The target was the ATP-dependent protease subunit HslV from Aliarcobacter butzleri.

Target sequence: MFDATTILAYKGKNKAVIGGDGQVTFGNTVLKGNATKIRTLYKDQILAGFAGSTADAFNLFDMFEGHLEACKGDLLKSVIAFSKEWRKDKVLRRLEAMMIVLNKEKIFILSGNGDVVEPEDGAIASIGSGGNFAISAARALAKHSSLDEEELVKESLMIAGELCIYTNQNIKILKLED

Starting minibinder sequence: EFYEEYGLSEEEFEEFILILYEIRREHREEFKGLSPKERLRALFDYLEEESGGFPEMIEFFRRAFQ

The predicted pose of the binder on its target:
């Protein structure tokens, strides 16, 4: 049984957006196509997405939200503190898992080896099985279309789903806007 | 880099993506009713009809997904 998930985050001029096409399967049966691998955190001020098992997602989201509370919503401080805890835990650091977190100003990509990475352009990040297709589509559409932030993320994930035939296109979108 | 695995320049890959986006938009009702395999086949059939642009890319994906 494979958890095929693609997460794409985009920080545009007016909105921060995250989307996911996560599917939960059991054998040949799709149980739920919109598994909760993306979430808003800290009073809807932070978006987060996770690539890995659903059980690990719940644990790591809860842990990250604890750091957000302790750091009073300061994203960078929270990411640093969370990454130290993740790396320090002998069980958690071995997870083949990645996480994207963002607010309207910054995107960070996190992994169990303790790395904290910002995307090269500061605006587009992806993780998961279809991630290369998703980020490539997002870059092309950002250059060459008039799509708004939500439309860009949705269409990019749809294209990734067309080209990565092991996923469905049950896409969920979350956003921050003012 | 990623697109180089498919023998394309960055600009060619961006054009490929834009054409896929337009095909999906023009045929979205048809695509809603298809399985993933059926959608991929239909997508490449439409892309081939517009072919002058990407015959090598179409051939690459057809071989990969038989």
């Amino acid at each position: 049984m494979f958890d095929a998930t693609t997460i794409l985050a985009y920080k545009g001029k007016n909105k921060a957006v995250i989307g996911g096409d996560g599917q939960v399967t059991f054998g040949n049966t799709v149980l739920k196509g919109n598994a909760t691998k993306i979430r808003t955190l800290y009073k809807d001020q932070i978006l987060a997405g996770f690539a890995g098992s659903t059980a690990d997602a719940f644990n790591l989201f809860d842990m990250f939200e604890g750091h957000l509370e302790a750091c009073k919503g300061d994203l960078l401080k929270s990411v640093i503190a969370f990454s130290k805890e993740w790396r320090k835990d002998k069980v958690l650091r071995r997870l083949e898992a990645m996480m994207i977190v963002l607010n309207k100003e910054k995107i960070f990509i996190l992994s169990g080896n303790g790395d904290v990475v910002e995307p090269e352009d500061g605006a587009i990040a992806s993780i998961g099985s279809g991630g290369n297709f998703a980020i490539s589509a997002a870059r092309a559409l950002a250059k060459h279309s008039s799509l708004d932030e939500e439309e860009l993320v949705k269409e990019s994930l749809m294209i990734a789903g067309e080209l990565c035939i092991y996923t469905n296109q049950n896409i969920k979108i979350l956003k921050l806007e003012d | 880099e990623f697109y180089e695995e498919y023998g394309l320049s960055e600009e060619e890959f961006e054009e490929f993506i834009l054409i896929l986006y337009e095909i999906r938009r023009e045929h979205r009702e048809e695509f809603k009713g298809l399985s993933p395999k059926e959608r991929l086949r239909a997508l490449f059939d439409y892309l081939e009809e517009e072919s002058g642009g990407f015959p090598e890319m179409i051939e690459f994906f057809r071989r990969a997904f038989q």

All structures and rankings here are computed predictions, and none has been checked by experiment.

Step 1, Y21G+F65M, ranked lower than the starting design, which remained the running best. Binder Y21, on helix 2, had rested against target L141, L147 and E155, and binder F65, on helix 4, against target I165. The variant could not be placed reliably on the target. Glycine removes the side chain and tends to loosen helices, a plausible cause, though F65M may have contributed.

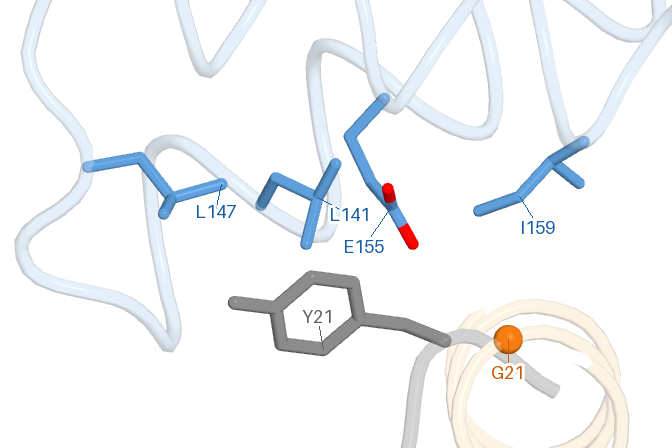
Y21G beside target L141, L147, E155 and I159, with the old side chain in gray, the new residue in orange and the target's residues in blue. Each close-up shows one of several predicted models, with close polar atoms joined by dashes; some don't hold up in repeat predictions, and the text doesn't count them.

In step 2, F13M+E14A ranked higher and became the running best. On helix 2, M13 only grazed target S136, where F13 had packed. A14 kept the contact with target A140 but gave up the glutamate's salt bridge to K143 and hydrogen bond to H144. Meanwhile, binder Y6 gained contact with target F133. Slimmer side chains may have let the helices fit together better, but the edits' separate effects were unresolved.

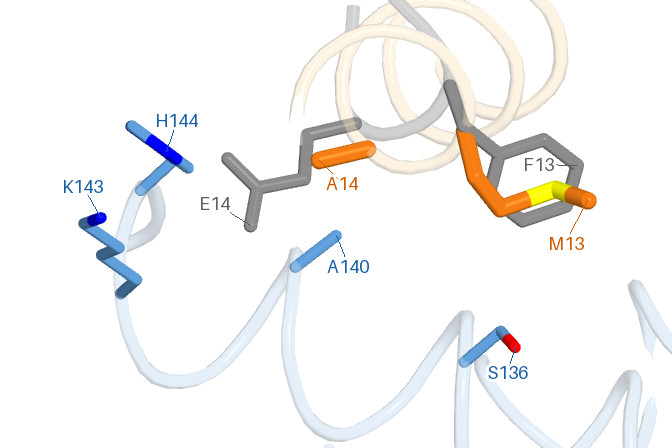
F13M+E14A with target S136, A140, K143 and H144.

Step 3 introduced F2T+R28K, and the design ranked lower. On helix 1, F2 had covered target N132 and F133, whereas the short threonine scarcely reached N132. On helix 2, K28 lost the arginine's faint contact with target E155. Binder Y3 and M13 settled against target S136, apparently too little to make up for these losses.

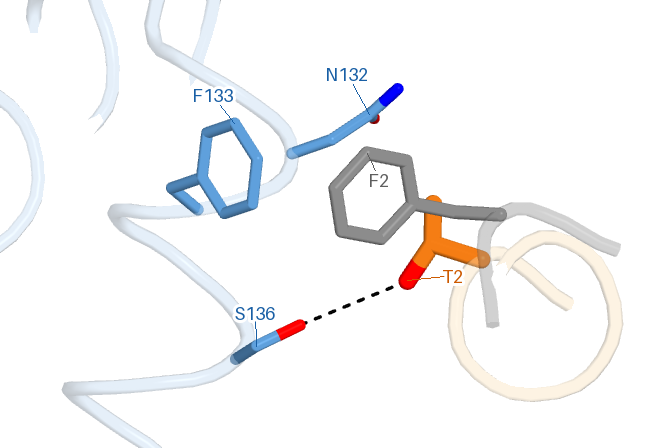
F2T with target N132, F133 and S136.

F2Y+R39K, in step 4, ranked lower. Binder Y2 preserved the ring's packing and added hydrogen bonds to target S136 and the backbone of N132. On helix 3, K39 still hydrogen-bonded to target Q169 but lost the arginine's packing and salt bridge with E162. Lysine is shorter and lacks the broad guanidinium group, which may explain the drop, although a cost from the tyrosine could not be excluded.

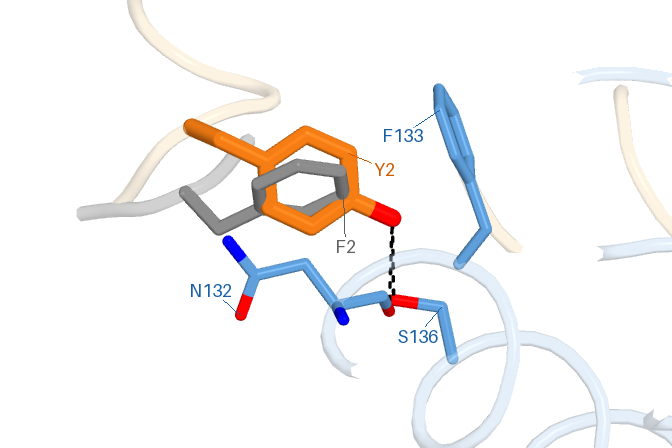
F2Y with target N132, F133 and S136.

With I17V alone, step 5 ranked lower. In the middle of helix 2, I17 had spanned target A137, A140 and I159. Valine, smaller by one carbon, reached the alanines but not I159, suggesting that this hydrophobic patch needed the longer side chain.

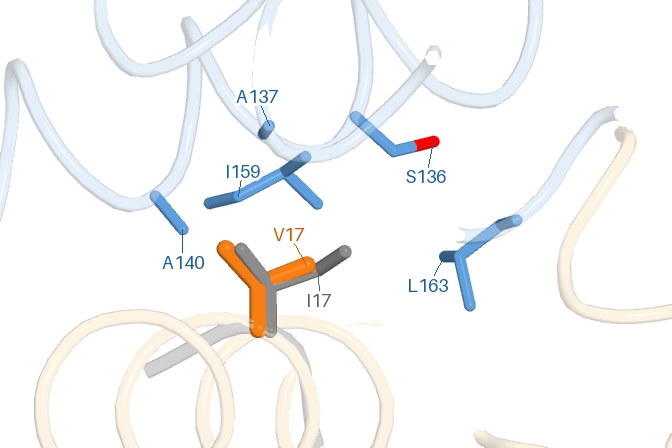
I17V among target S136, A137, A140, I159 and L163.

Step 6, F16D+F65I, ranked far lower, and no dependable binding arrangement emerged. Binder F16, on helix 2, had only brushed target L163, while F65 had lain against target I165. Placing a charge near hydrophobic surface could have been costly, as could replacing the ring at 65 with a branched side chain.

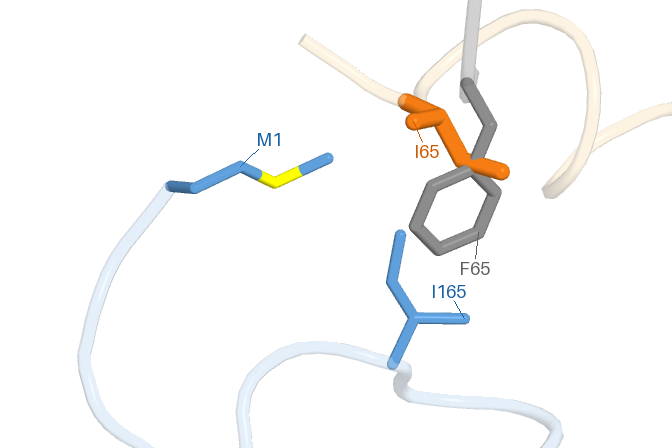
F65I with target M1 and I165.

In step 7, R25K+F44L ranked higher, and both edits were carried forward. Neither side chain at position 25, on helix 2, engaged the target consistently, and L44, on helix 3, lost the phenylalanine's contact with target L163. The contacts did not explain the gain.

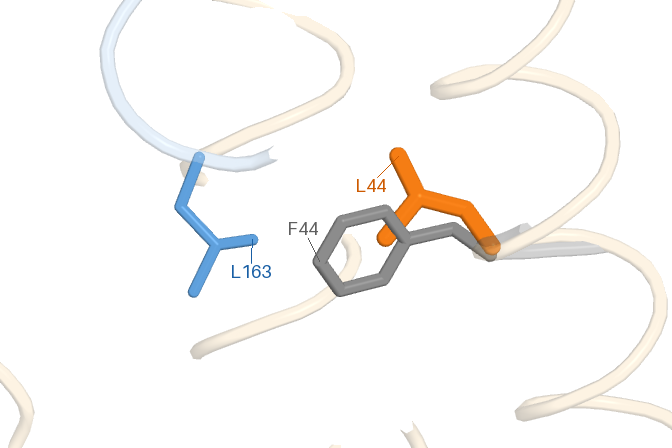
F44L with target L163.

E15Q, in step 8, left the ranking essentially unchanged and was not kept. This helix 2 position made no lasting contact with the target as either residue, so its charge probably mattered little.

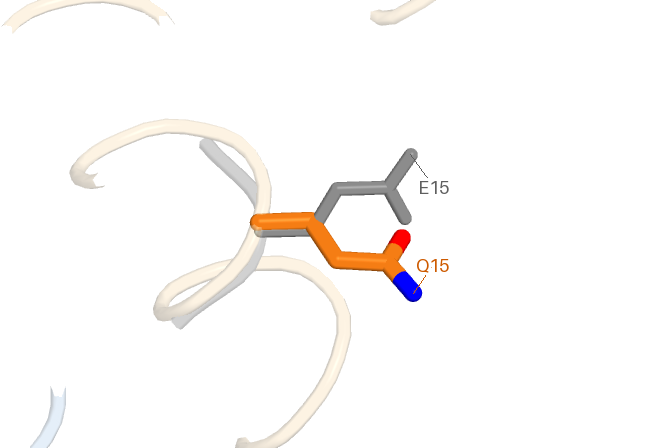
E15Q, with no target residue near enough to draw.

Step 9 made the single edit Y21L and ranked far lower. Leucine found target I159 but lost L141, L147 and E155. Hydrophobicity alone therefore seemed insufficient at binder position 21: the long, flat tyrosine bridged a surface that neither leucine nor the glycine of step 1 could cover.

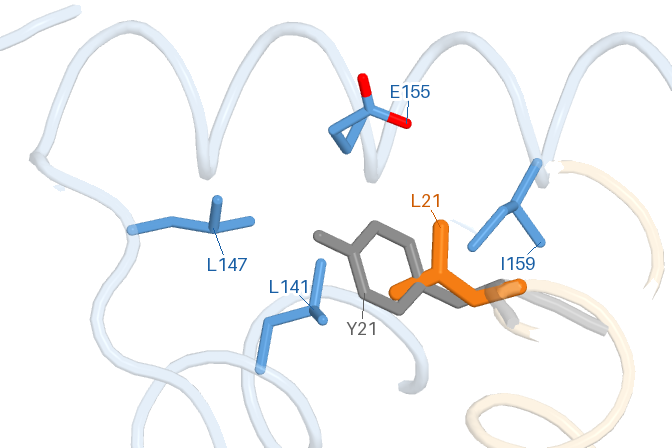
Y21L with target L141, L147, E155 and I159.

S51T+F60Y, in step 10, ranked about level with the running best, which stayed in place. These positions, on helices 3 and 4 respectively, had no stable contact with the target before or after the conservative edits.

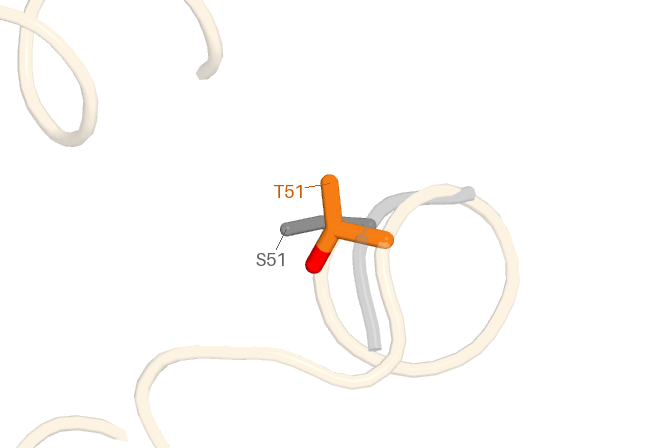
S51T, with no target residue within drawing range.

In step 11, L40F ranked far lower. On helix 3, leucine had lightly touched target E162 and L163, and phenylalanine pressed more fully against both. Added contact thus did not guarantee a better design; the rigid ring may have crowded its neighbors at the interface.

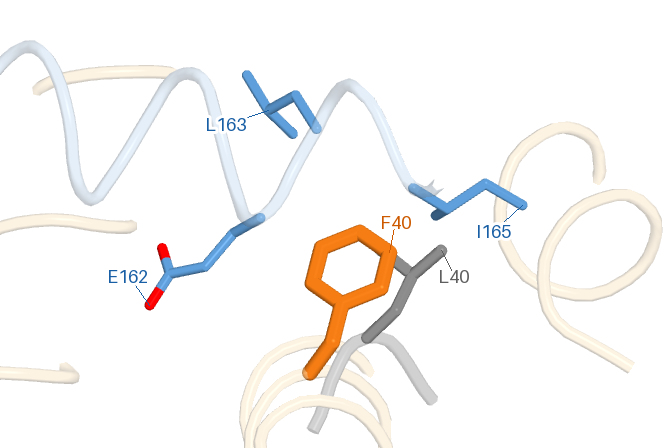
L40F with target E162, L163 and I165.

Step 12 reversed a charge with R39E, and the variant ranked far lower, with its position on the target left uncertain. Binder R39 had paired with target E162 and hydrogen-bonded to Q169, whereas a glutamate would be expected to repel E162. Together with step 4, this suggested a need for positive charge and perhaps for arginine's reach.

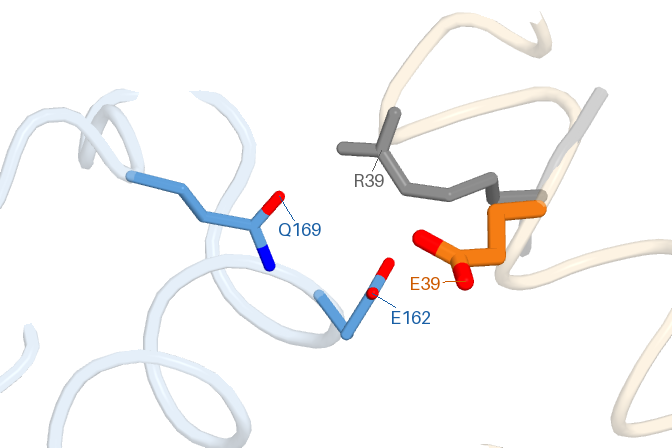
R39E, overlaid on the earlier design's pose, with target E162 and Q169.

E1S+I19T+G33K, in step 13, ranked about the same and was set aside. Position 1 lay at the binder's N-terminus and the others on helix 2. None engaged the target steadily in either form, consistent with the neutral result.

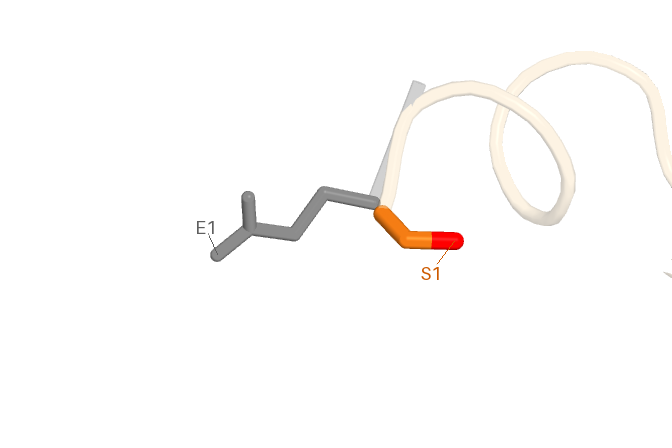
E1S, with no target residue close enough to show.

Step 14, Y6F+E15Q+F61L, ranked higher and became the running best. On helix 4, L61 kept the phenylalanine's contacts with target F133 and L163. On helix 1, F6 lost the tyrosine's contact with target F133, and binder Q15 stayed off the interface. Elsewhere, binder M13, A14 and Y21 gained packing against target S136, A140 and I159 respectively, while Y21 left target L147 and binder R39 lost its salt bridge to E162. A subtle reseating of helix 2 may have helped. E15Q had been neutral alone, which pointed toward the other edits without singling out either.

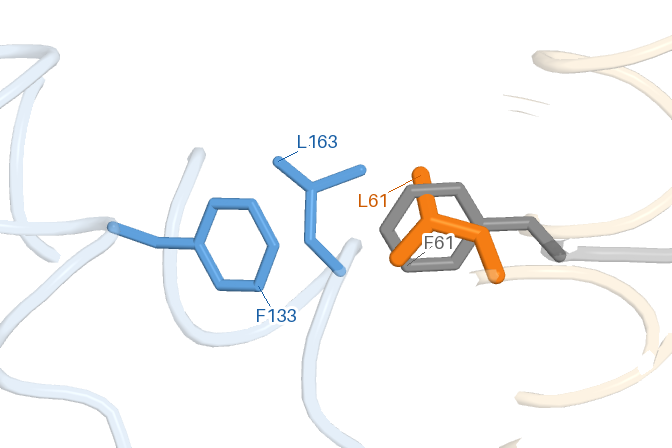
F61L with target F133 and L163.

In step 15, L47V ranked higher and was carried forward. Neither side chain at this helix 3 position made sustained contact with the target. Yet binder Y21 regained target L147 in place of I159, and binder R39 recovered its salt bridge to E162. The smaller residue probably acted indirectly, by adjusting how the binder's helices fitted together.

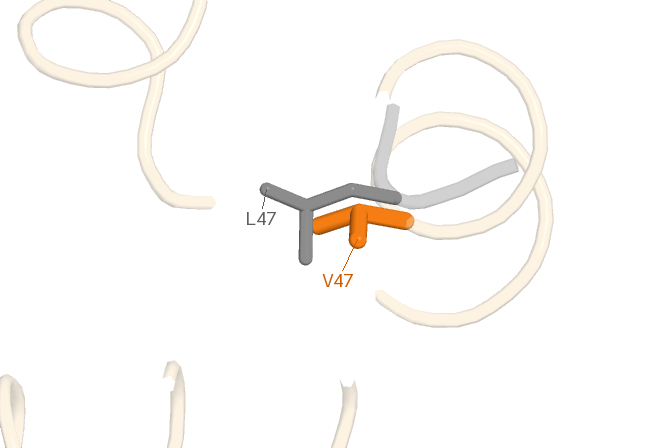
L47V, with no target residue near enough to appear.

Step 16 restored a starting residue with M13F and ranked far lower. Methionine had lain against target S136; the ring instead met target A137 and I159, and the binder shifted. Binder I17 lost target A140, and binder L18 lost H144. Binder F2 traded target N132 for S136 and L163, while binder E1 gained a hydrogen bond to S136. In this background, flexible methionine seemed to allow a fit that the bulkier ring disturbed, in keeping with step 2.

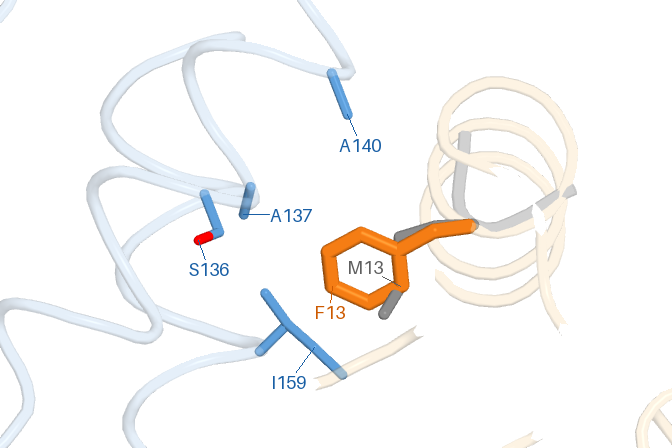
M13F, with the old binder overlaid on the new pose, beside target S136, A137, A140 and I159.

L18E+L43F, in step 17, ranked far lower. Position 18, on helix 2, lost its contact with target H144, and position 43, on helix 3, lost target E162. The disruption spread: binder Y21, R39 and L61 parted from target L147, Q169 and L163 respectively. A salt bridge gained between binder E10 and target K143 apparently did not compensate. Either the added charge or the added bulk could have been responsible.

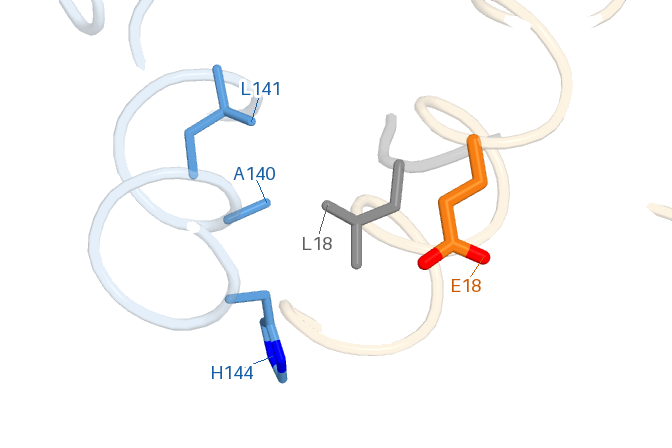
L18E with target A140, L141 and H144.

The overall best was the design from step 15, carrying Y6F+F13M+E14A+E15Q+R25K+F44L+L47V+F61L. It ranked far higher than the start, and its interface was predicted with confidence.

Final sequence: EFYEEFGLSEEEMAQFILILYEIRKEHREEFKGLSPKERLRALLDYVEEESGGFPEMIEFLRRAFQ

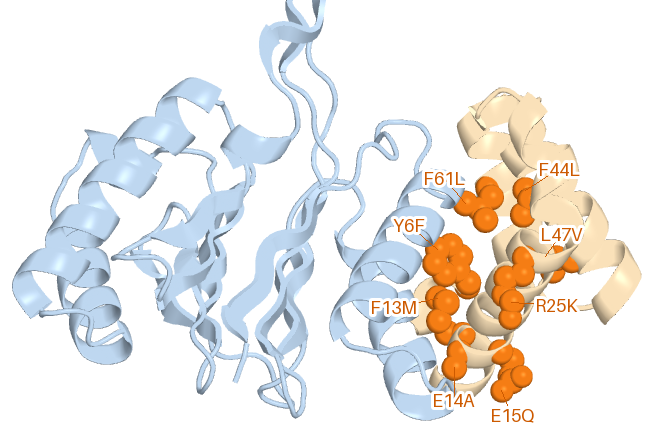
The final complex, with the target in pale blue, the binder in pale orange and the side chains that differ from the start as orange spheres.

Against this target, the predictions favored a closely fitted hydrophobic face on binder helix 2. Flexible M13 lay on target S136, small A14 on A140, and I17 across A137, A140 and I159. Binder L18 met target H144, and the large aromatic Y21 covered target L141, L147 and E155. Complementary charges bordered this face: binder R39 paired with target E162 and hydrogen-bonded to Q169, binder R24 paired with E155 and E162, and binder E11 engaged K143 and H144. Nonpolar side chains completed the interface, with binder F2, M57 and L61 around target F133, binder L20, L40 and L61 on L163, binder L40 and F65 on I165, and binder L43 against E162.

The clearest things to avoid, judging from single edits, were phenylalanine at binder positions 13 or 40, a shorter side chain at 17 or 21, and negative charge at 39. Combined edits also cautioned, less firmly, against acids at 16 or 18, extra bulk at 43, lysine at 39, and replacing F2 or F65. The predictions tended to favor preserving these anchors while trimming bulk nearby, as V47 showed alone and L44 and L61 suggested in combination with other edits.